Researcher: The target is an SCP2 sterol-binding domain-containing protein from Paracoccaceae, possibly just one domain of it, and the binder is a nanobody.

The target sequence is MSEMVKAGVKALRKKVGDRKFDGSVRFVIRDEGSIRIDENGVSIDDSDAEVTLTASVDTFRGIIEGKVKPATAFMTGRLKVDGSMGTAMKLAGLLG

The starting nanobody is EVQLVESGGGLVQAGGSLRLSCVASGINFRLLFAAWYRQPPGNERDWVATIRGGKTVYADSVKGRFTVSRDNAKNTLYLQMNSLEPEDTATYYCWDALRGIWGQGTLVTVSS

Backbone model:
């Protein structure tokens, strides 16, 4: 299991807390693995979701460390969004 | 610095219409990636609509009833709300995604 994926799960669990996310999101970290966020929380899972967010390790690290805003990464092509933009926006509002 | 100020909230009867405004104060403000969210009493903040460039996307619950628009000359984002329902009762927030800035919110109450 990738150390970056493990660190990502910890960071995302901290941000989500006890809240139940109304939707499903899959973060694909290129060459590392996938993280899922749904009503059950944050897990290491590559199952299909309402939206798939794809980024490099460096972009993902920047996002979870608070150094890169997800919207900026999306607008500059560093974060790819496939599927429900609405679900992505729900997550952004929860975390933001 | 940029601040977002929402206005236009109030009490309206079901079936009615209301237009919310989100005015950017301070430095020149272009809403390249902005959104409306709402927080019903006692509930979490829900996404309502997004404008990104010239593209708009709406939550299913508001499609066909709500319209987002932008007036660059006035540095203002609008949310036109038609066919309002009691379930639309909430505090409405404007959010600038690129700067991570929220407004203070404006209360909308829809009575039957």
């Amino acid at each position: 299991m990738s150390e970056m994926v493990k660190a990502g799960v910890k960071a995302l669990r901290k941000k989500v807390g006890d809240r139940k996310f109304d939707g499903s999101v899959r973060f694909v970290i290129r060459d590392e693995g996938s993280i899922r966020i749904d009503e059950n929380g944050v897990s290491i899972d590559d199952s299909d979701a309402e939206v798939t967010l794809t980024a490099s390790v460096d972009t993902f690290r920047g996002i979870i460390e608070g150094k890169v805003k997800p919207a900026t990464a999306f607008m500059t092509g560093r974060l790819k969004v496939d599927g429900s933009m609405g679900t992505a926006m729900k997550l952004a509002g929860l975390l933001g | 610095e940029v601040q977002l100020v929402e206005s236009g909230g109030g009490l309206v009867q079901a079936g009615g219409s209301l237009r919310l405004s989100c005015v950017a104060s301070g430095i020149n403000f272009r809403l390249l990636f902005a959104a409306w969210y709402r927080q019903p009493p006692g509930n979490e903040r829900d996404w309502v609509a997004t404008i990104r460039g010239g593209k708009t996307v709406y939550a299913d619950s508001v499609k066909g009833r709500f319209t987002v628009s932008r007036d660059n000359a006035k540095n203002t984002l609008y949310l036109q709300m038609n066919s309002l329902e009691p379930e639309d009762t909430a505090t409405y927030y404007c959010w600038d995604a690129l700067r991570g800035i929220w407004g203070q919110g404006t209360l909308v109450t829809v009575s039957s």

Where is the site?

Modeller: It is a mostly helical, largely nonpolar surface, including the target's Ala71, Thr72, Phe74, Met75, Met85 and Met89, with Lys69 in a neighboring loop. Numbering runs sequentially along each chain, without an antibody scheme. All structures and outcomes here are computed predictions, untested by experiment.

Researcher: The first trial puts alanine in place of Leu98, a residue in the nanobody's CDR3 that rests against the target's Ala71 and Thr72. What happens?

Modeller: The mutation is computed to be strongly unfavorable, and no reliable complex emerges. Alanine probably cannot reach the helix surface that leucine covers. The starting sequence remains the working design, the best so far and the base for the next mutation.

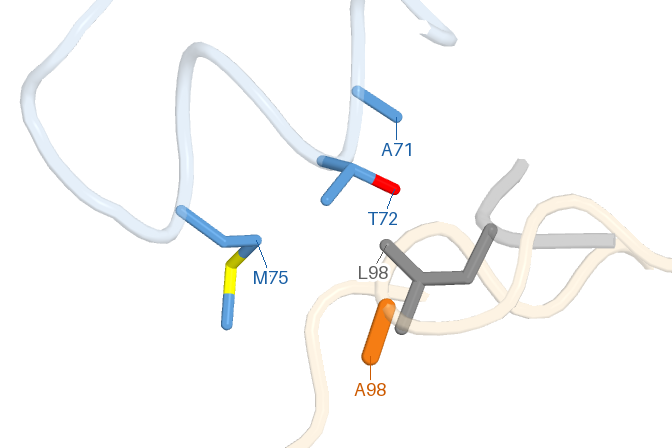
Alanine in place of Leu98 beside Ala71, Thr72 and Met75, with the old side chain gray, the new one orange and target residues blue. Dashes in these pictures mark polar contacts in a single prediction; the text goes by what most predictions agree on, which may be fewer bonds.

Researcher: Ala35, in CDR1, only grazes the target's Met89. What about leucine there?

Modeller: It comes out far behind in the prediction, with no dependable binding arrangement. Position 35 lies among the nanobody's contact residues, so a larger side chain may crowd them or the methionine.

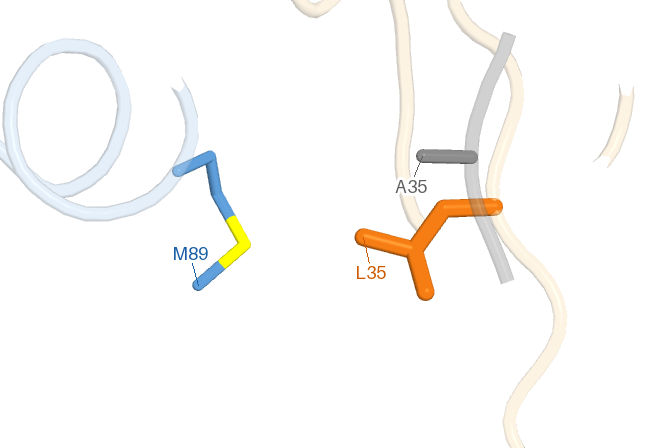
Leucine in place of Ala35, near the target's Met89.

Researcher: Phe33, also in CDR1, lies against the target's Ala71, Phe74, Met75 and Met89. How does histidine fare in its place?

Modeller: Histidine is computed to be very unfavorable, and the nanobody cannot be placed with confidence. It keeps a flat ring, but a smaller one whose polar nitrogens probably find no partners in this greasy patch.

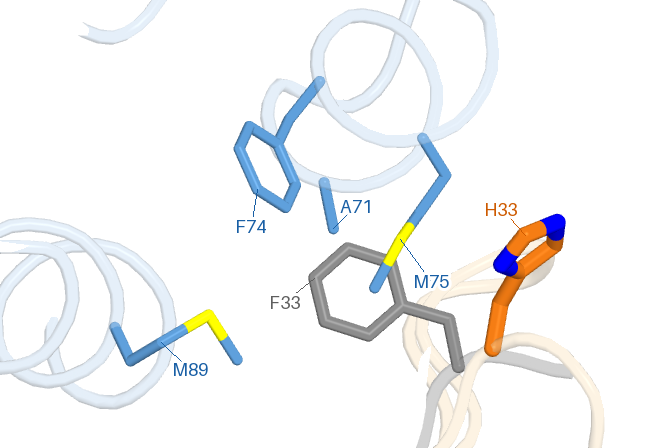
Histidine in place of Phe33, with the target's Ala71, Phe74, Met75 and Met89.

Researcher: In CDR3, Ala97 brushes the target's Lys69 and Ala71. Suppose it becomes glutamine.

Modeller: That variant falls far behind in the prediction and yields no trustworthy pose. A light contact need not mean spare room, and a longer, polar side chain may not fit so near the target's helix.

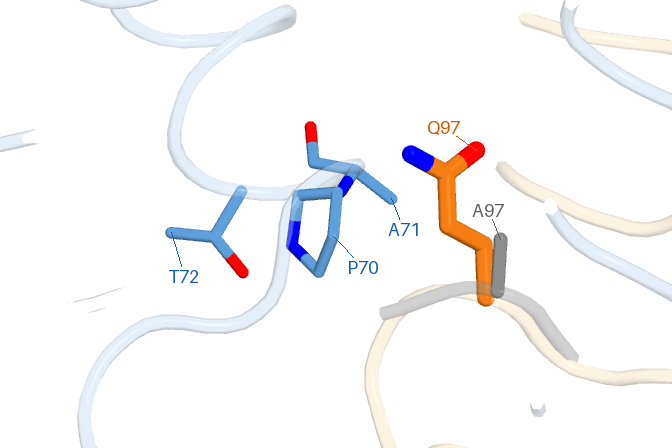
Glutamine in place of Ala97, overlaid on the working design's pose, with the target's Pro70, Ala71 and Thr72.

Researcher: What does methionine do in place of Leu98, against the target's Ala71 and Thr72?

Modeller: The prediction is essentially unchanged. Methionine keeps those contacts and also reaches the target's Met75. It is nonpolar and similar in volume to leucine, so it plausibly does the same job. The added contact brings no clear gain, and the working design keeps leucine.

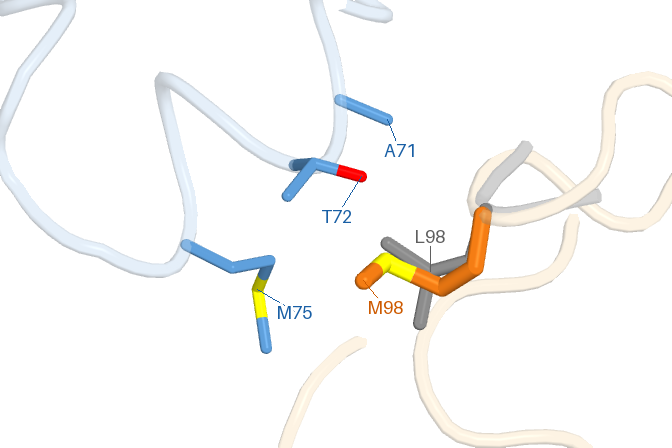
Methionine in place of Leu98, with the target's Ala71, Thr72 and Met75.

Researcher: And tyrosine in place of Leu98, facing that same Ala71 and Thr72?

Modeller: Tyrosine is computed to be highly unfavorable, leaving the pose uncertain. Its broad, rigid ring probably cannot settle where leucine and methionine do.

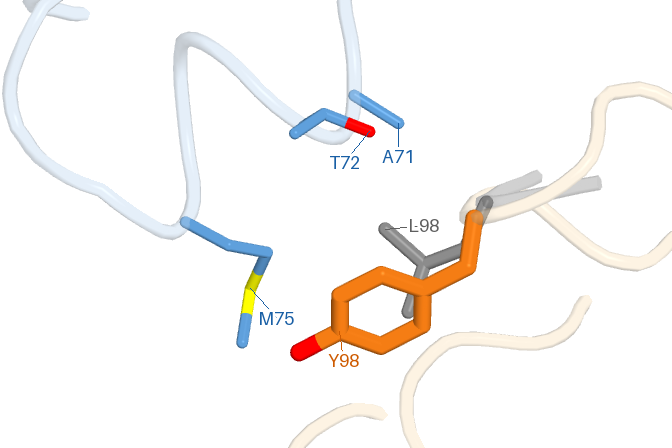
Tyrosine in place of Leu98, with the target's Ala71, Thr72 and Met75.

Researcher: Arg52, in CDR2, leans on the target's Phe74 and Met75. What follows from proline there?

Modeller: Proline comes out behind in the prediction, though less severely than the earlier losses, and no convincing complex forms. It likely lacks the reach to cover Phe74, and its constrained backbone may also distort the loop.

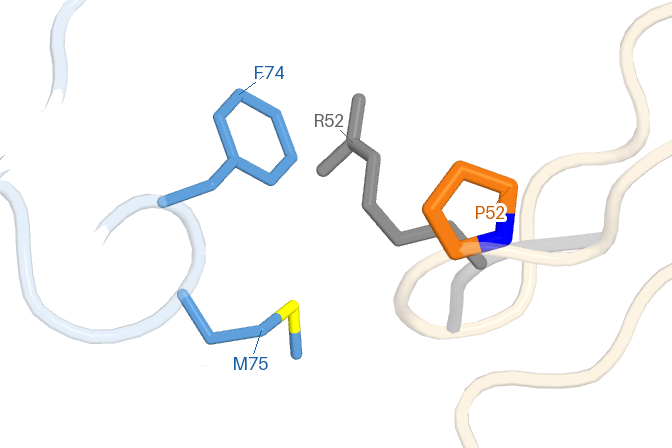
Proline in place of Arg52, with the target's Phe74 and Met75.

Researcher: Gly100, in CDR3, is scarcely in contact with the target's Lys69. How about glutamate in its place?

Modeller: This mutation is computed to be favorable, so Glu100 joins the working design. The new side chain lies against Lys69, making a real contact out of a marginal one. Their opposite charges may help, although the modelled contact is packing and a salt bridge is not established.

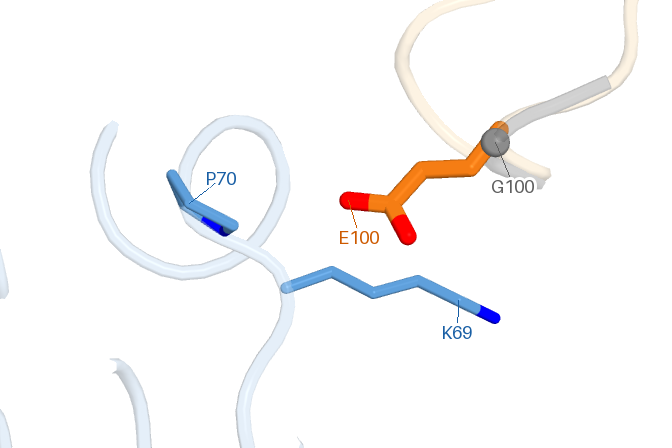
Glutamate in place of Gly100, with the target's Lys69 and Pro70.

Researcher: Val57, in CDR2, sits against the target's Met85. What does isoleucine do there?

Modeller: It comes out ahead in the prediction, and the working design now carries Ile57 along with Glu100. The partner is still Met85, so the contacts alone do not explain the gain. Isoleucine keeps valine's branched shape and adds a carbon, which may fit the methionine more snugly.

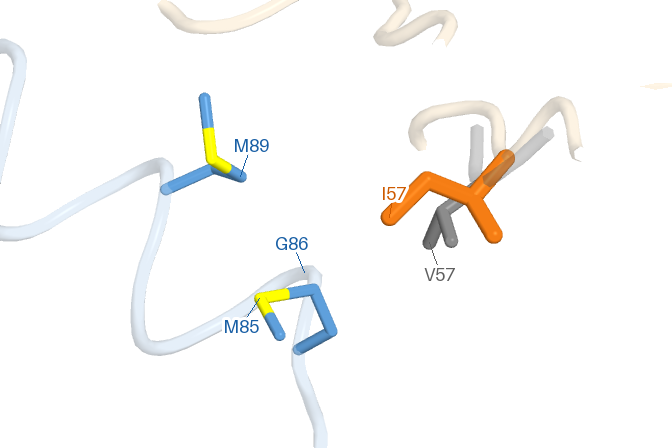
Isoleucine in place of Val57, with the target's Met85, Gly86 and Met89.

Researcher: Thr50, another CDR2 residue, touches the target's Met89. What about glutamate in its place?

Modeller: Glutamate is computed to be strongly unfavorable, and the complex is no longer well defined. It is longer than threonine, so it may crowd Met89, and burying a charge beside that nonpolar side chain would add to the cost.

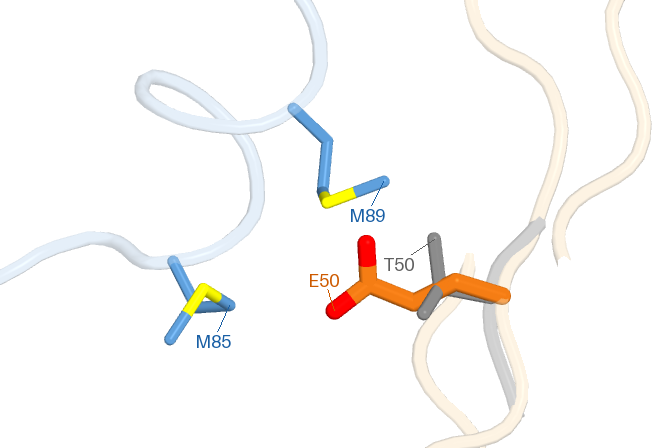
Glutamate in place of Thr50, overlaid on the working design's pose, with the target's Met85 and Met89.

Researcher: Take tyrosine in place of Phe33, whose ring meets the target's Ala71, Phe74, Met75 and Met89.

Modeller: The variant lands far behind in the prediction. The pose shifts, and Tyr33 lies against the target's Met75 and Thr76 instead. The nanobody's Trp47 leaves Lys90, and its Arg52 leaves Phe74. Its Tyr37 gains a hydrogen bond to the backbone of Gly93, but its Glu44 moves from Arg19 to near the like-charged Asp22. The patch seems unable to accommodate even an added hydroxyl, consistent with histidine's poor showing.

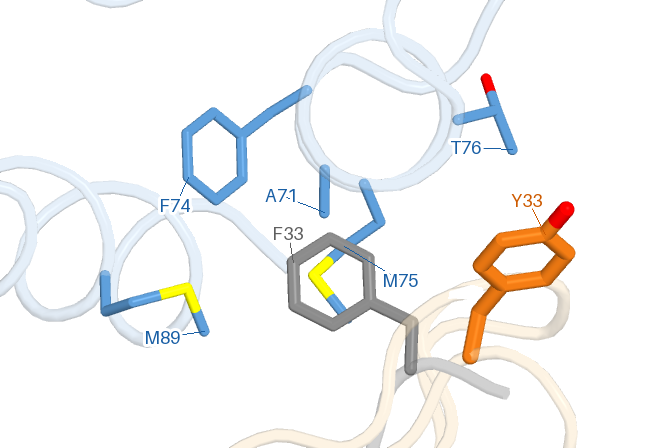
Tyrosine in place of Phe33, with the target's Ala71, Phe74, Met75, Thr76 and Met89.

Researcher: And methionine in place of Phe33, in that same patch?

Modeller: Methionine is computed to be very unfavorable as well. It holds the target's Met75 and Met89 but misses Ala71 and Phe74. Nearby, the nanobody's Leu98 slides from Ala71 to Met75, and its Trp95 loses Ala92. Being nonpolar is apparently not enough, and the position seems to need phenylalanine's shape too.

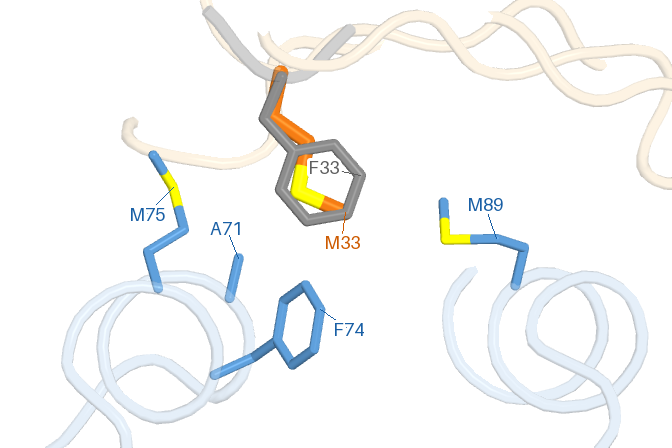
Methionine in place of Phe33, with the target's Ala71, Phe74, Met75 and Met89.

Researcher: In the current working design, Leu98 rests on the target's Ala71. What if aspartate replaces it?

Modeller: It comes out well behind in the prediction. Asp98 just skims the target's Met75. The nanobody's Trp95 now reaches Ala71, and its Glu100 hydrogen-bonds to that residue's backbone, but Phe33 loses Ala71, Thr50 loses Met89 and Arg52 loses Met75. A short, charged group probably cannot replace leucine's packing, and the neighboring contacts suffer with it.

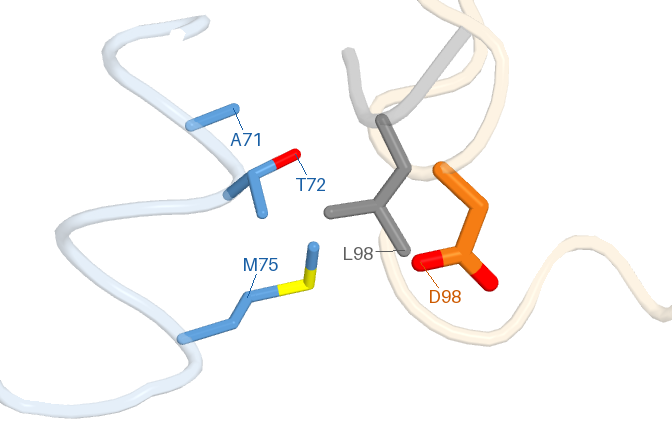
Aspartate in place of Leu98, with the target's Ala71, Thr72 and Met75.

Researcher: How does glutamate in place of Leu98 fare at that Ala71 contact?

Modeller: It too is computed to be heavily unfavorable. Glu98 lies against the target's Met75 and leaves Ala71. The backbone hydrogen bond from the nanobody's Glu100 appears again, while its Phe33, Arg52 and Trp95 lose Ala71, Met75 and Ala92 respectively. Since methionine has a similar reach and is tolerated, charge is the likely problem.

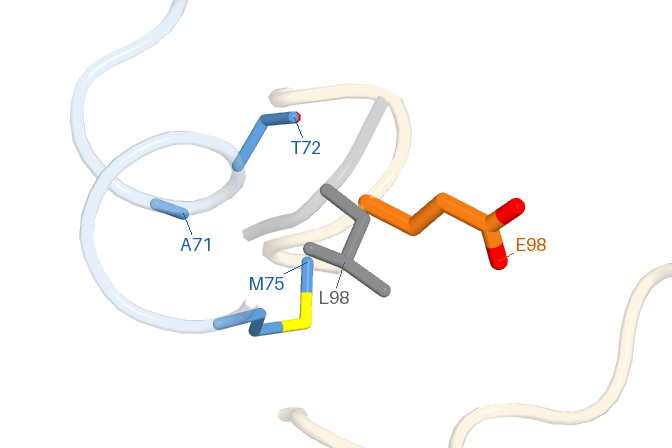
Glutamate in place of Leu98, with the target's Ala71, Thr72 and Met75.

Researcher: What about isoleucine in place of Thr50, beside the target's Met89?

Modeller: Isoleucine finishes far behind in the prediction, without a credible pose. Charge cannot be the cause here. The space may be too tight for anything larger than threonine, or the hydroxyl may have a role the contacts do not reveal.

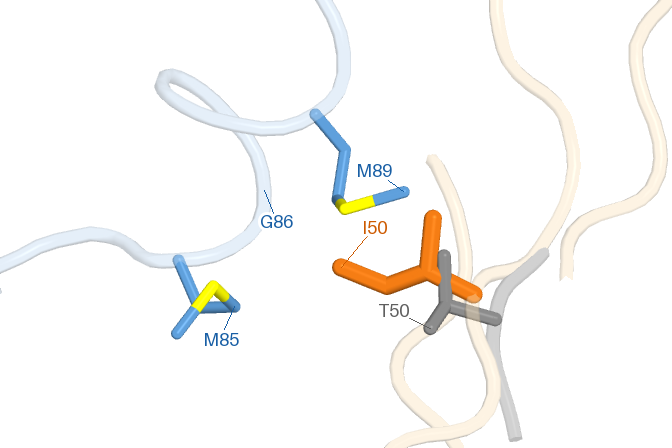
Isoleucine in place of Thr50, overlaid on the working design's pose, with the target's Met85, Gly86 and Met89.

Researcher: Ala97 now makes only glancing contact with the target's Ala71. What does aspartate do in its place?

Modeller: The mutation is computed to be strongly unfavorable, and the nanobody's placement becomes unreliable. Although the target's positive Lys69 is nearby, aspartate does no good. Like glutamine, it is larger and more polar than alanine, and either property could be responsible.

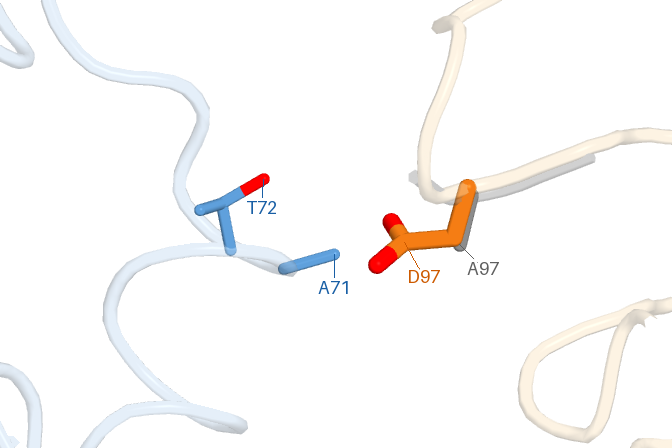
Aspartate in place of Ala97, overlaid on the working design's pose, with the target's Ala71 and Thr72.

Researcher: Tyrosine in place of Leu98 comes up again, now with Glu100 and Ile57 present and the leucine resting on the target's Ala71. What is the result?

Modeller: Once more it comes out far behind in the prediction. This time there is a pose, with Tyr98 on the target's Met75. The nanobody's Trp95 and Glu100 move onto Ala71, the latter with a backbone hydrogen bond, but Phe33 loses Ala71, Arg52 loses Met75 and Trp95 loses Ala92. This resembles the rearrangement with the acidic residues, suggesting that a misfit at position 98 disturbs packing that the new hydrogen bond cannot make up for.

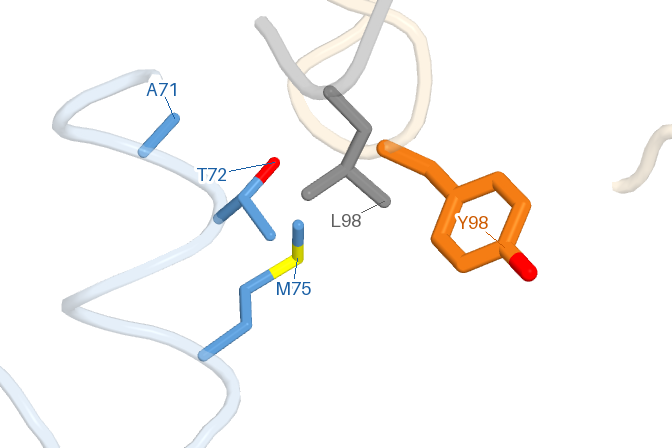
Tyrosine in place of Leu98, with the target's Ala71, Thr72 and Met75.

Researcher: And phenylalanine in place of Thr50, against the target's Met89?

Modeller: It is computed to be unfavorable by a wide margin, with no settled complex. Charged, aliphatic and aromatic replacements all lose here, and all are larger than threonine, so limited room is the simplest inference.

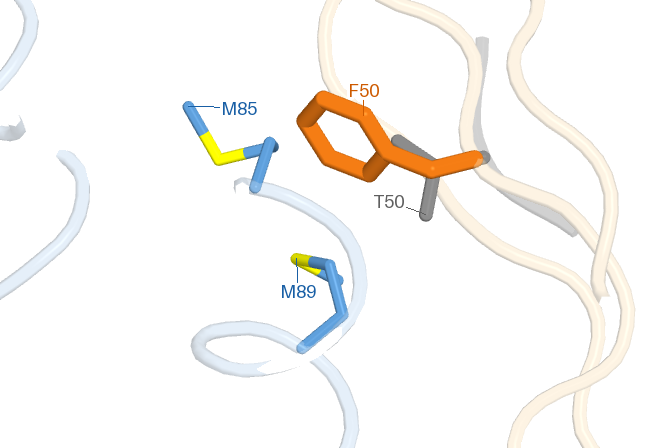
Phenylalanine in place of Thr50, with the target's Met85 and Met89.

Researcher: What happens with tyrosine in place of Arg52, which lies along the target's Phe74 and Met75?

Modeller: Tyrosine comes out ahead in the prediction and enters the working design. It keeps the target's Phe74 and trades Met75 for Met85, which Ile57 also touches. Elsewhere, the nanobody's Leu98 regains Thr72 and its Glu44 loses Arg19. An aromatic ring probably suits these nonpolar neighbors better than charged arginine, while offering the reach that proline lacks.

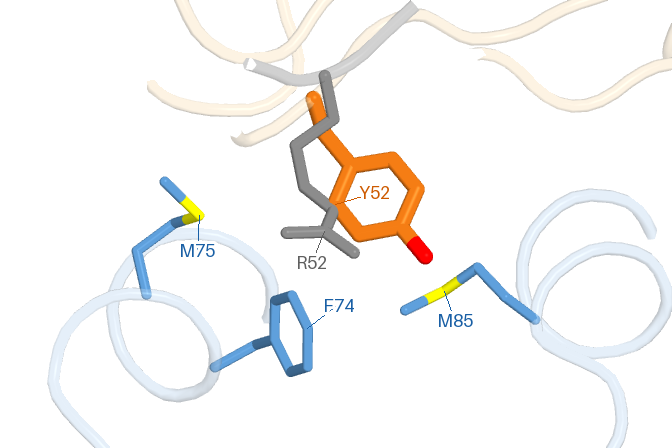
Tyrosine in place of Arg52, with the target's Phe74, Met75 and Met85.

Researcher: Which design is best overall?

Modeller: The one combining Tyr52, Ile57 and Glu100. It comes out far ahead of the start in the prediction, and its interface is modelled with confidence.

Its sequence is EVQLVESGGGLVQAGGSLRLSCVASGINFRLLFAAWYRQPPGNERDWVATIYGGKTIYADSVKGRFTVSRDNAKNTLYLQMNSLEPEDTATYYCWDALREIWGQGTLVTVSS

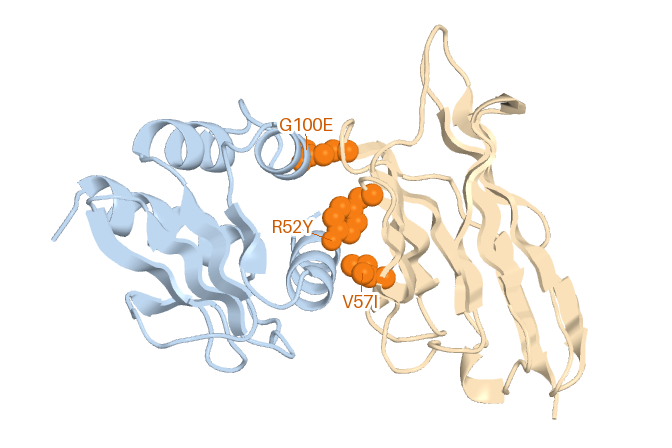
The whole final complex, with the target pale blue, the nanobody pale orange and the side chains that differ from the start as orange spheres.

Researcher: So what does this target want from a binder?

Modeller: The predictions favor closely fitted nonpolar packing. At the center, they favor the nanobody's Phe33 against the target's Ala71, Phe74, Met75 and Met89, with a medium-sized aliphatic residue, leucine or methionine, at position 98 against Ala71 and Thr72. The nanobody's Trp47 and Trp95 also enclose Met89, and its Tyr37 hydrogen-bonds to that residue's backbone, though no trial tests these positions.

Around that core, the predictions favor tyrosine at 52 between the target's Phe74 and Met85, isoleucine at 57 on Met85, and glutamate at 100 beside Lys69. They favor keeping the nanobody's Ala35, Thr50 and Ala97 small. The changes they weigh against are added bulk at those positions, proline at 52, a tiny, acidic or aromatic residue at 98, and even close substitutes for Phe33.